Substitutions in a minibinder designed against a Comamonadaceae short-chain dehydrogenase

The target is a short-chain dehydrogenase from Comamonadaceae.

Target sequence: MTVRYGLEDRTVLLTGAAGGIGQALARAFAAQGARLLLVDREAAALDALIESLHSHRVHSAVCELGSDAAVADVAAQVGDRFGRLDVLVHNAGTEYPTPVDDASEGATARWAALLDNNVSGMWRLTRSLLPCLPRGASVIHQSSIWGRIGVAGFSAYSASKHAIVGLTRSLALELGPRGILSRQAVPVMLTPEDLADTFLFLASDGSAALTGQCLCPSHGEVML

Starting binder sequence: PHEQMMRIFRESAEALRPLFAAFATSEDEEERRRAARDIFREFAIFDARMDRFFDENYYGGRNN

Co-folded model of the target and the binder:
């Protein structure tokens, strides 16, 4: 590999791996020589991704992030397979309409479930993995333009993407004394390859040593 | 407004591609450090441009 992000043999957990962005990230990290645990709730799609990668360095775990037991199992697999986790990529997220005038049974539960999956799931997984996160580890939260706007009918999704900003900032303060970075990936790219470079850069030691900060007041760099 | 947003994305990607390449391939640590600082600067520029775009096109052009 001629590209030098410094990720050879680094251990990486990627949530939402079976989605479009997730598959691009999985390929990019695998191409860098990382050891991967790919996590998604969609077992069939995850199996297909694993087959396409043809790598003994890539493993998978089926996990619903709303389940404490499933999250604990993922953390145990990290401990058993890797012993430590150098990079945690929170890419998982679900999107569906939650109109405020939805009178159907279950509307309140669906609204709450989206928040639980997209926000609490990140917190839950980070908490369970904390014993495996060494000094120098990077926790990367996938951001979205939805963290900046509201769209009619999508209040839970929009709220969840806004909440990720606060979560990232709070975790940066909590994890900083341990030498663990909490960061957001800014979605500035037109292609999956362009987007992957952002995550690879944020996962690299070179980016940590040169900045030491979150990316901005809302999503990025404060050292400019 | 769709054309304006796509222009912001395109210009940011065009600025970032050589910076990622310089960061990933340079053997000079000072060049790598400069590339990294420039990448973070571009992230901040993109963020500010998107904030202005949303203020002007969705929330009324307000200074915040």
């Amino acid at each position: 590999m001629t590209v030098r992000y410094g990720l050879e043999d680094r251990t990486v957990l990627l949530t939402g791996a079976a989605g479009g962005i997730g598959q691009a990230l999985a390929r990019a990290f695998a191409a860098q020589g990382a050891r991967l645990l790919l996590v998604d709730r969609e077992a069939a799609a995850l199996d297909a991704l694993i087959e396409s990668l043809h790598s003994h360095r890539v493993h998978s775990a089926v996990c619903e992030l709303g389940s404490d037991a499933a999250v604990a199992d993922v953390a145990a697999q990290v401990g058993d397979r890797f012993g430590r986790l150098d990079v945690l990529v929170h890419n998982a997220g679900t999107e569906y309409p939650t109109p405020v005038d939805d009178a159907s049974e279950g509307a309140t539960a669906r609204w709450a479930a989206l928040l639980d999956n997209n926000v609490s799931g990140m917190w839950r997984l980070t908490r369970s993995l904390l014993p495996c996160l060494p000094r120098g580890a990077s926790v990367i939260h996938q951001s979205s333009i939805w963290g900046r706007i509201g769209v009619a009918g999508f209040s839970a999704y929009s709220a969840s993407k806004h909440a990720i900003v606060g979560l990232t900032r709070s975790l940066a303060l909590e994890l900083g004394p341990r030498g663990i970075l909490s960061r957001q990936a800014v979605p500035v790219m037109l292609t999956p390859e362009d987007l992957a470079d952002t995550f690879l850069f944020l996962a690299s030691d070179g980016s940590a040593a040169l900045t030491g900060q979150c990316l901005c007041p809302s999503h990025g760099e404060v050292m400019l | 407004p769709h054309e304006q947003m796509m222009r912001i994305f395109r210009e940011s990607a065009e600025a970032l591609r050589p910076l990622f390449a310089a960061f990933a391939t340079s053997e000079d640590e000072e060049e790598r450090r400069r590339a990294a600082r420039d990448i973070f600067r571009e992230f901040a520029i993109f963020d500010a441009r998107m904030d202005r775009f949303f203020d002007e096109n969705y929330y009324g052009g307000r200074n915040n």

All structures and effects on binding described here are computational estimates, and none has been tested by experiment.

The first variant, p.Phe23His/p.Arg32Ile/p.Tyr59Gln, is predicted to diminish binding sharply. In the parent, here the starting binder, Phe23 of helix 1 rests against target Tyr5, Phe201, Ser204 and Gly206. Binder Arg32 of helix 2 only grazes the target, while the loop residue Tyr59 contacts target Ile149 and hydrogen-bonds to the Gly150 backbone. The variant cannot be placed reliably on the target, so its contacts are unknown and no single substitution can be blamed.

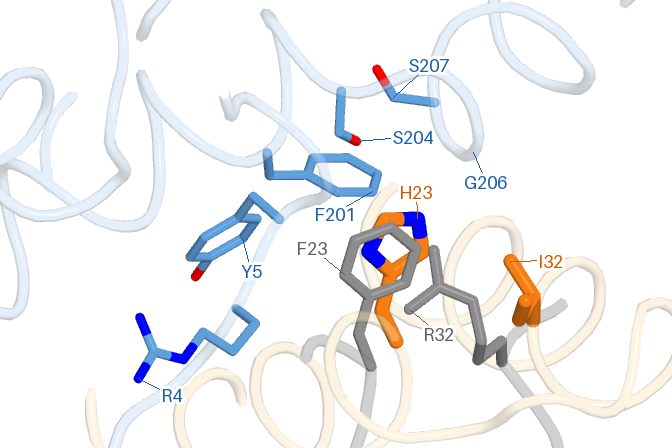
The p.Phe23His/p.Arg32Ile substitutions near target Arg4, Tyr5, Phe201 and Gly206, with old side chains in gray, new ones in orange and target residues in blue. Only one of the repeated predictions is pictured each time, with dashes for its possible hydrogen bonds; only those that persist from model to model count as bonds in the text.

On its own, p.Arg32Thr is predicted to be harmless. The long arginine just brushes target Arg4, Gly206 and Leu210, and the shorter threonine makes no lasting contact. A hydrogen bond from binder Asp47 to target Ser218 also disappears without evident cost. Position 32 seems peripheral, and the parent is kept.

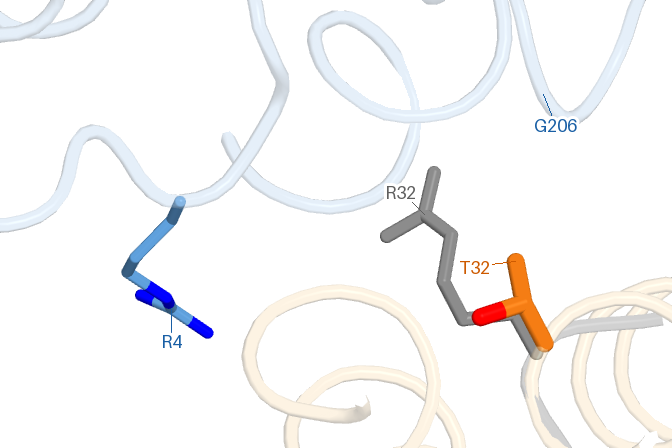
The p.Arg32Thr substitution, shown with target Arg4 and Gly206.

The p.Ala36Ile variant is computed to be unfavorable and is not retained. Binder Ala36, in helix 2, sits against target Phe201. Isoleucine keeps this contact and reaches Gly206, but binder Phe40, one turn along, loses touch with target Leu202, Thr211 and Glu221. The larger, branched side chain may keep the helix from seating closely.

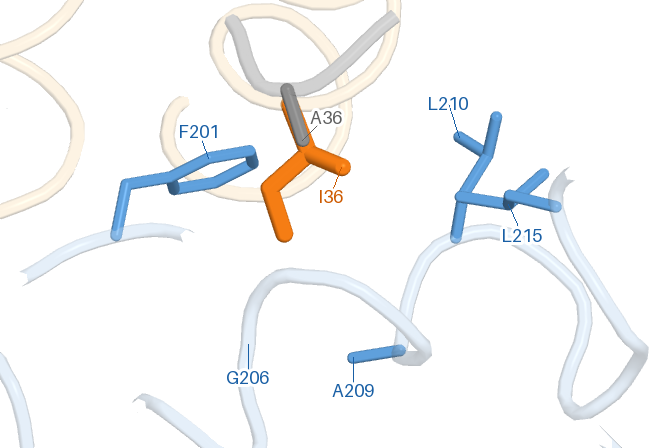
The p.Ala36Ile substitution beside target Phe201, Gly206 and Leu210.

With p.Phe9Gln, the binder is more likely to bind, by the model. Phe9, in helix 1, lies against target Leu190, whereas glutamine hydrogen-bonds to the backbone of Pro187 and Met189 in the same target loop. Binder Ser12 also comes into contact with target Val188. Although the loop's side chains are nonpolar, its backbone offers polar partners that an amide can use and a phenyl ring cannot, which plausibly explains the gain. This variant becomes the parent.

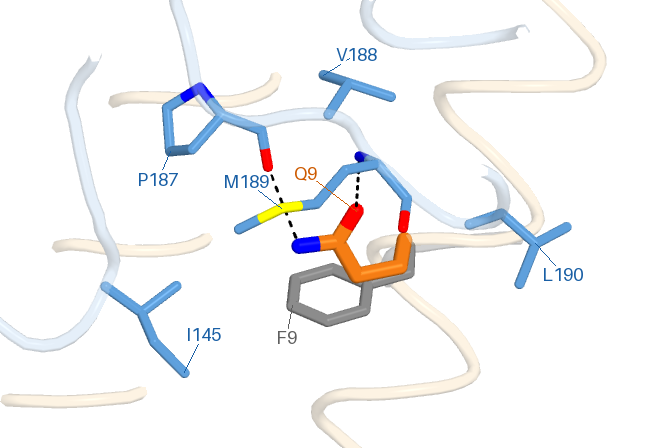
The p.Phe9Gln substitution at the target loop spanning Pro187 to Leu190.

The p.Tyr59Ala substitution is computed to be neutral. In the current parent, binder Tyr59 leans on target Arg148 and Ile149 and hydrogen-bonds to the Arg148 backbone, and alanine retains none of this. The contacts do not explain why the loss is tolerated, though a loop near the binder's end may be too mobile to contribute much. Tyr59 stays.

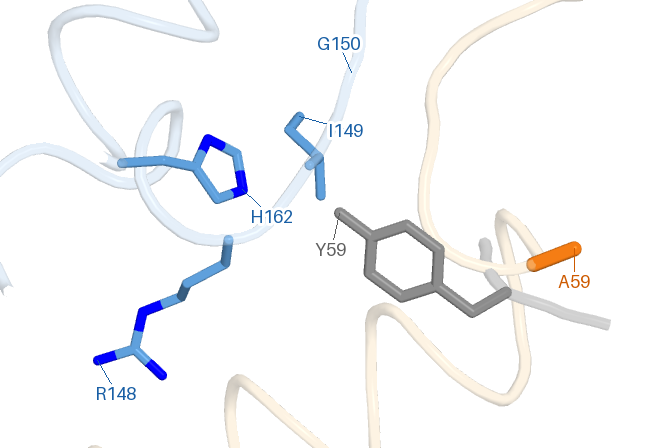
The p.Tyr59Ala substitution near target Arg148, Ile149 and Gly150.

A predicted drop in binding follows p.Phe20His. Binder Phe20, in helix 1, covers Asp197, Thr198 and Phe201 on a target helix. Histidine keeps Asp197 and Phe201 but loses Thr198. Elsewhere, binder Asp47 gains contact with target Arg148, and binder Gln9 loses its hydrogen bond to target Pro187. The smaller, more polar ring probably covers this surface less well, and the parent keeps phenylalanine.

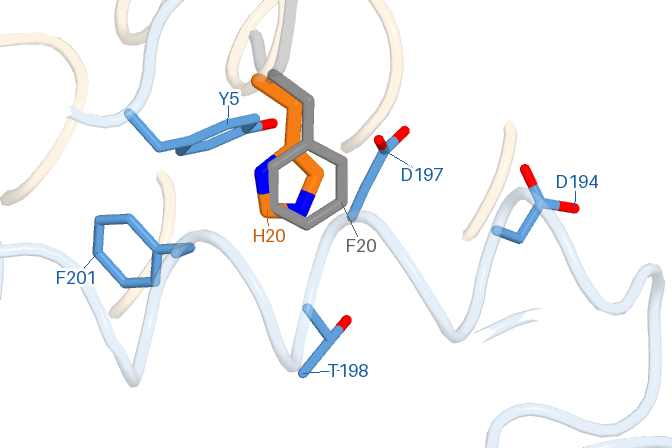
The p.Phe20His substitution facing target Asp197, Thr198 and Phe201.

The p.Ala36Val variant is predicted to be harmful and is set aside. Valine touches target Leu210 in addition to the Phe201 contacted by alanine, yet binder Gln9 loses its hydrogen bonds to the backbone of target Pro187 and Met189. As with isoleucine, a local contact is added while others are lost. Both results suggest that a branched side chain here disturbs the wider fit.

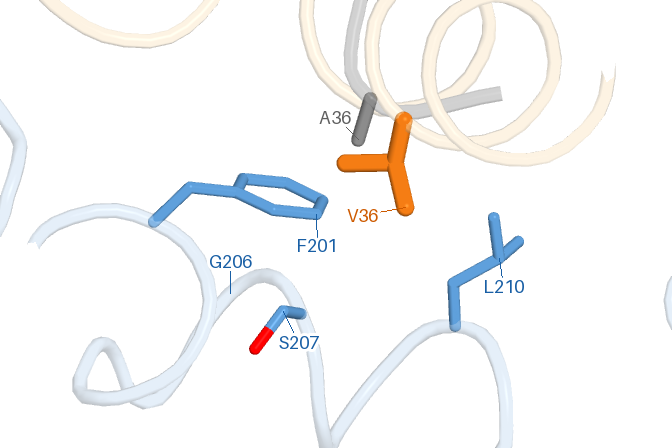
The p.Ala36Val substitution beside target Phe201, Ser207 and Leu210.

For p.Ser12Glu, predicted binding is essentially unchanged. Serine and glutamate both touch target Val188 from helix 1, and the new charge finds no partner. Binder Gln9 loses its bond to target Pro187, while binder Ala13 and Leu16 slip away from target Leu190 and Val188, respectively. The contacts leave unclear why these losses cost so little. The parent is unchanged.

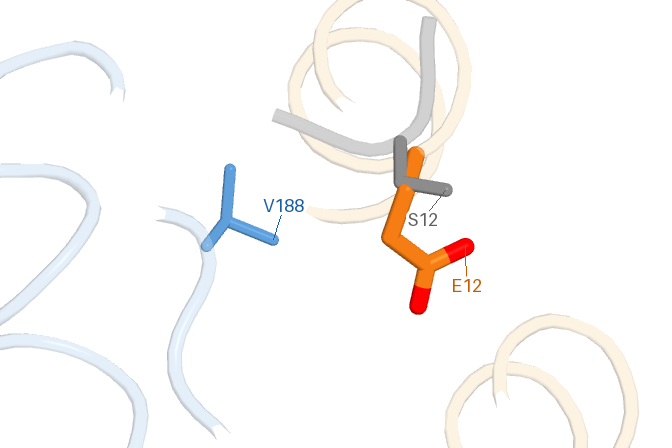
The p.Ser12Glu substitution next to target Val188.

The p.Arg17Leu/p.Glu27Lys/p.Phe54Lys variant is computed to be highly unfavorable and is discarded. In helix 1, leucine trades the salt bridge between binder Arg17 and target Asp194 for contact with Met189. Loop position 27 has no consistent target contact with either charge. In helix 2, Phe54 spans target Ile145, Arg148 and Ile149, of which lysine keeps only Ile149. The binder shifts, and its Gln9, Arg10 and Ala13 lose contacts with target Met189 or Leu190. A positive charge would seem ill suited to a nonpolar patch beside an arginine, but its effect is not isolated here.

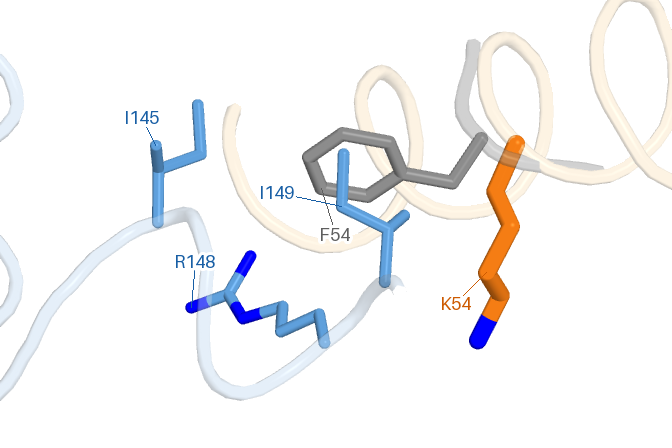
The p.Phe54Lys substitution near target Ile145, Arg148 and Ile149.

The p.Ala13Leu substitution is predicted to boost binding and is carried forward. Alanine at this helix 1 position reaches only target Leu190, whereas leucine contacts Val188, Met189, Leu190 and Asp194. Binder Met6 and Gln9 also settle against Leu190. Fuller burial of this nonpolar loop appears to outweigh the loss of both the contact between binder Ser12 and target Val188 and the salt bridge between binder Arg17 and target Asp194.

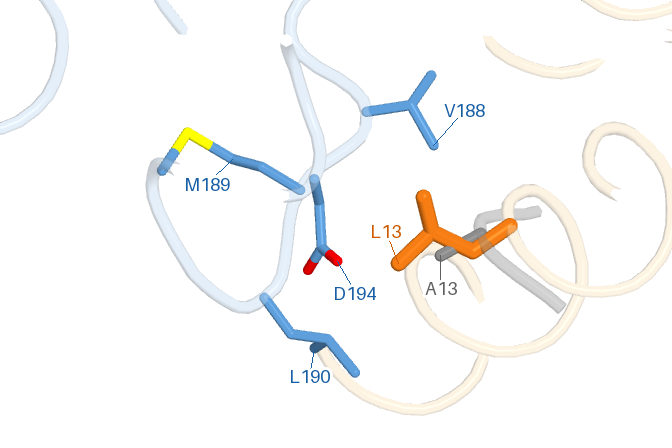
The p.Ala13Leu substitution among target Val188, Met189, Leu190 and Asp194.

By the model, p.Asp47Asn is about as likely to bind as the new parent. Binder Asp47, in helix 2, forms a salt bridge with target Arg148 and a hydrogen bond with His219. The uncharged asparagine only skims Arg148, Val186 and Leu224, while binder Phe40 gains contact with target Leu210. The charge pair thus seems dispensable, perhaps because shedding water offsets much of its benefit. Asp47 remains in the parent.

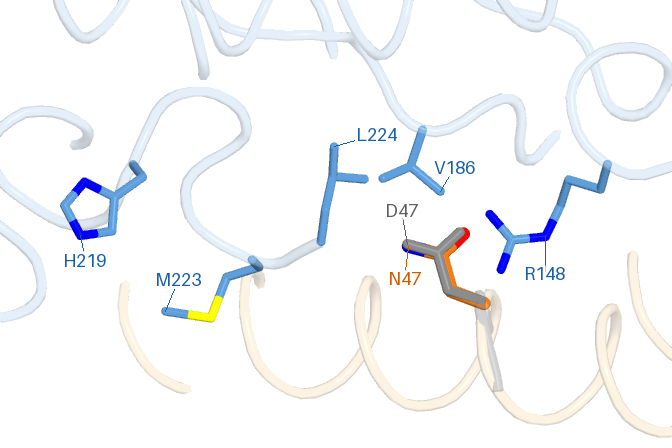
The p.Asp47Asn substitution near target Arg148, Val186, His219 and Leu224.

Combining p.Gln9Val/p.Phe23Leu/p.Ala24Leu in helix 1 is predicted to be very harmful, and the variant is dropped. In the parent, Gln9 bonds to the backbone of target Pro187 and Met189, Phe23 lies among target Tyr5, Phe201, Ser204 and Gly206, and Ala24 touches target Tyr5. No dependable binding arrangement emerges for the variant. The loss of the amide, the loss of the ring and the added bulk at position 24 could each contribute.

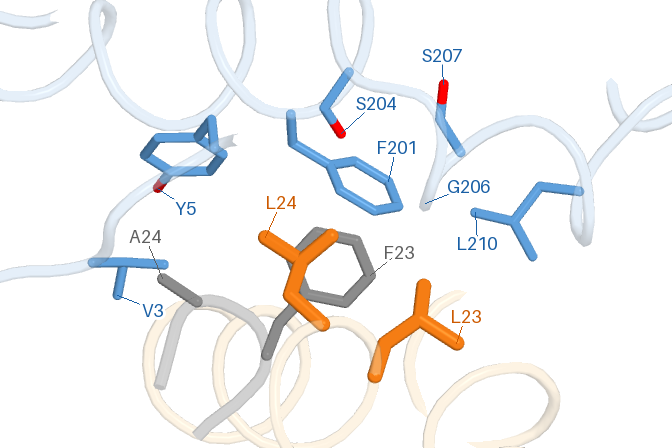
The p.Phe23Leu/p.Ala24Leu substitutions near target Val3, Tyr5 and Phe201.

The single substitution p.Phe23Tyr is computed to make little difference. Tyrosine preserves the ring's contacts with target Tyr5, Phe201, Ser204 and Gly206 and adds hydrogen bonds to Ser204 and the Gly206 backbone. The site accommodates the hydroxyl, but these bonds may merely replace bonds to water. The parent is retained.

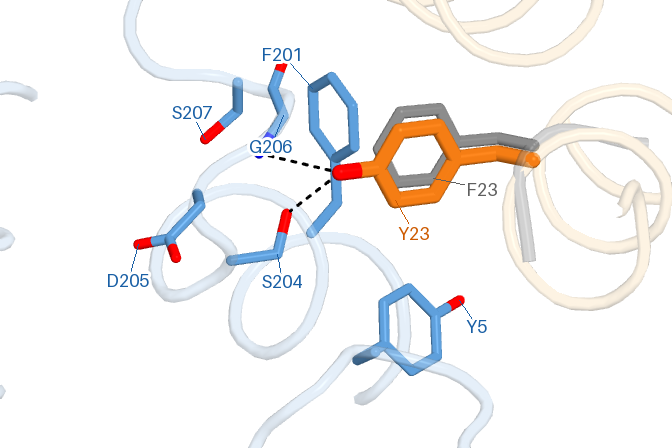
The p.Phe23Tyr substitution with target Tyr5, Phe201, Ser204 and Gly206.

The p.Ala21Leu/p.Phe23Tyr/p.Arg52Glu variant is computed to be favorable and becomes the parent. Binder Tyr23 makes the same contacts and hydrogen bonds as it does alone. Positions 21, in helix 1, and 52, in helix 2, have no persistent target contact before or after. Binder Ala24 and Thr25 now meet target Val3, while binder Met6 leaves target Leu190. Since tyrosine alone is neutral, the gain seems to need at least one of the other substitutions, possibly acting through the binder's own shape or charge, but their shares cannot be separated.

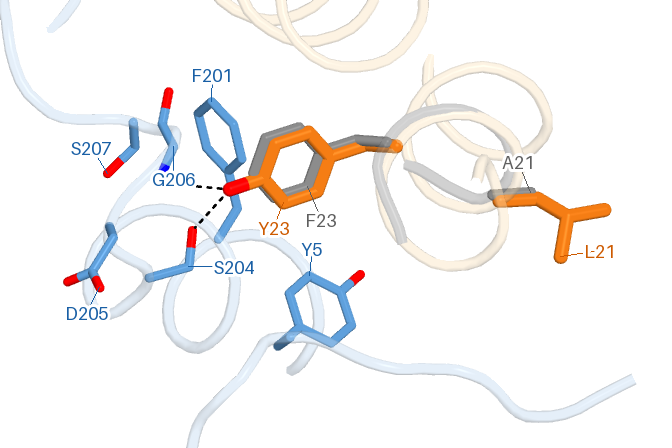
The p.Ala21Leu/p.Phe23Tyr substitutions, shown with target Tyr5, Phe201, Ser204 and Gly206.

The p.Asp38Glu substitution is predicted to be harmless but brings no advantage, and it is not adopted. Neither acidic side chain engages the target from this helix 2 position, although binder Met6 regains contact with target Leu190. Little effect is expected from a conservative change away from the interface.

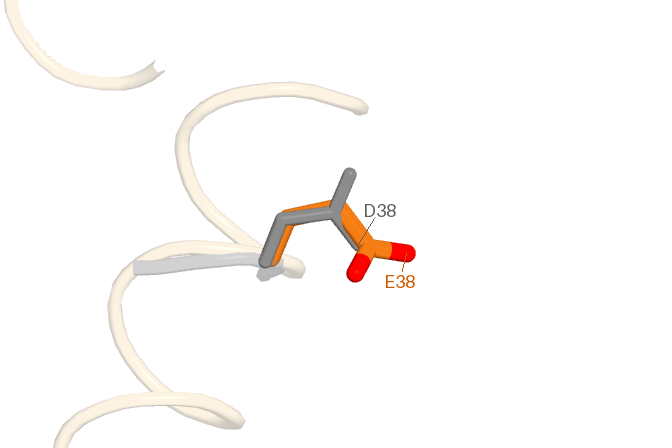
The p.Asp38Glu substitution, with no target residue close enough to be drawn.

With p.Gln9Ile/p.Phe43Ala/p.Phe46Ser, the binder is far less likely to bind, by the model, and the parent stands. Isoleucine touches target Val188 but cannot make glutamine's hydrogen bonds. In helix 2, Phe43 covers target Val186, Thr198 and Phe201, and Phe46 covers Val186, Pro187 and Val188; their small replacements make no sustained contact. Binder Leu13, Leu16 and Thr25 also lose contacts, while Ala36 gains target Gly206. Removing so much nonpolar packing along with the backbone bonds is a likely cause, though no substitution is tested separately.

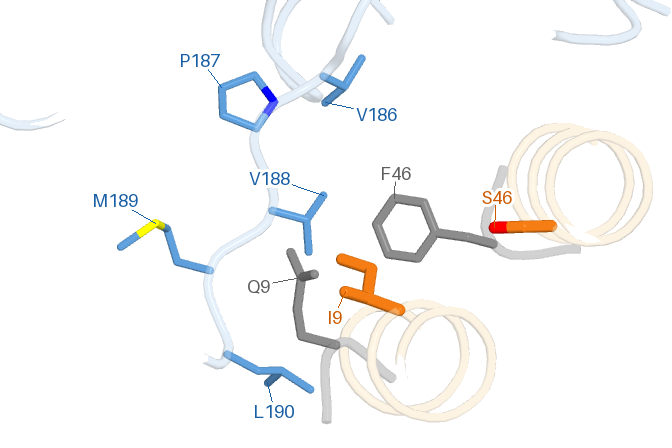
The p.Gln9Ile/p.Phe46Ser substitutions along the target loop from Val186 to Leu190.

The p.Ala24Phe variant is predicted to diminish binding and is not kept. Binder Ala24 nestles against target Val3 and Tyr5, close enough for a backbone-to-backbone hydrogen bond with Arg4. Phenylalanine still touches Tyr5 and reaches Leu200 and Phe201, but the Val3 contact and the backbone bond are lost, and binder Tyr23 parts from Tyr5. The bulky ring probably displaces the target's N-terminal segment.

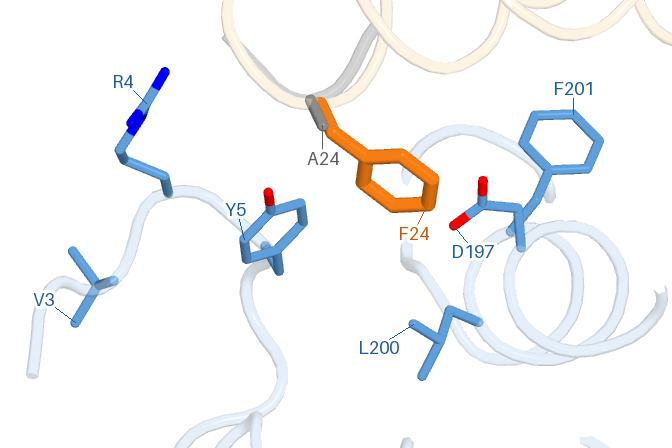
The p.Ala24Phe substitution near target Val3, Arg4, Tyr5, Leu200 and Phe201.

The best design overall carries p.Phe9Gln/p.Ala13Leu/p.Ala21Leu/p.Phe23Tyr/p.Arg52Glu. It is computed to be far more favorable than the starting binder, and its interface is modeled with confidence.

Final binder sequence: PHEQMMRIQRESLEALRPLFLAYATSEDEEERRRAARDIFREFAIFDARMDEFFDENYYGGRNN

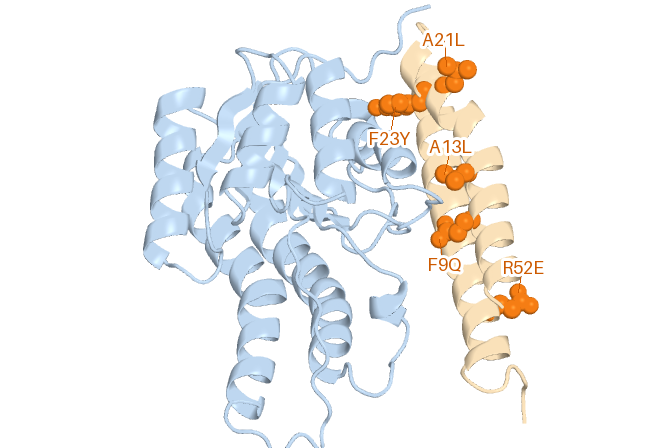
The whole final complex, with the target in pale blue, the binder in pale orange and side chains that differ from the start as orange spheres.

For this target, the predictions favor a binder that covers both the loop from Val186 to Leu190 and the helical surface around Thr198 and Phe201. At the loop, they favor a hydrogen-bonding glutamine at binder position 9 and a nonpolar leucine at 13, each supported by a single substitution. On the helical surface, they favor phenylalanine over histidine at binder position 20, with either phenylalanine or tyrosine at 23. Binder Phe40, Phe43 and Phe46 extend this nonpolar face, and Phe54 covers target Ile145, Arg148 and Ile149. These rings appear worth keeping, although Phe40 is never varied and the others change only in combination.

The predictions also favor a small alanine at binder position 24, against the target's N-terminal segment, and at 36, against target Phe201. Phenylalanine at the former and valine or isoleucine at the latter are best avoided, because their new contacts come with losses elsewhere. Binder Leu21 and Glu52 are supported only together with Tyr23. Positions 12, 32, 38, 47 and 59 tolerate the single substitutions tried, so a salt bridge or hydrogen bond seen in a model does not by itself mark a position as essential.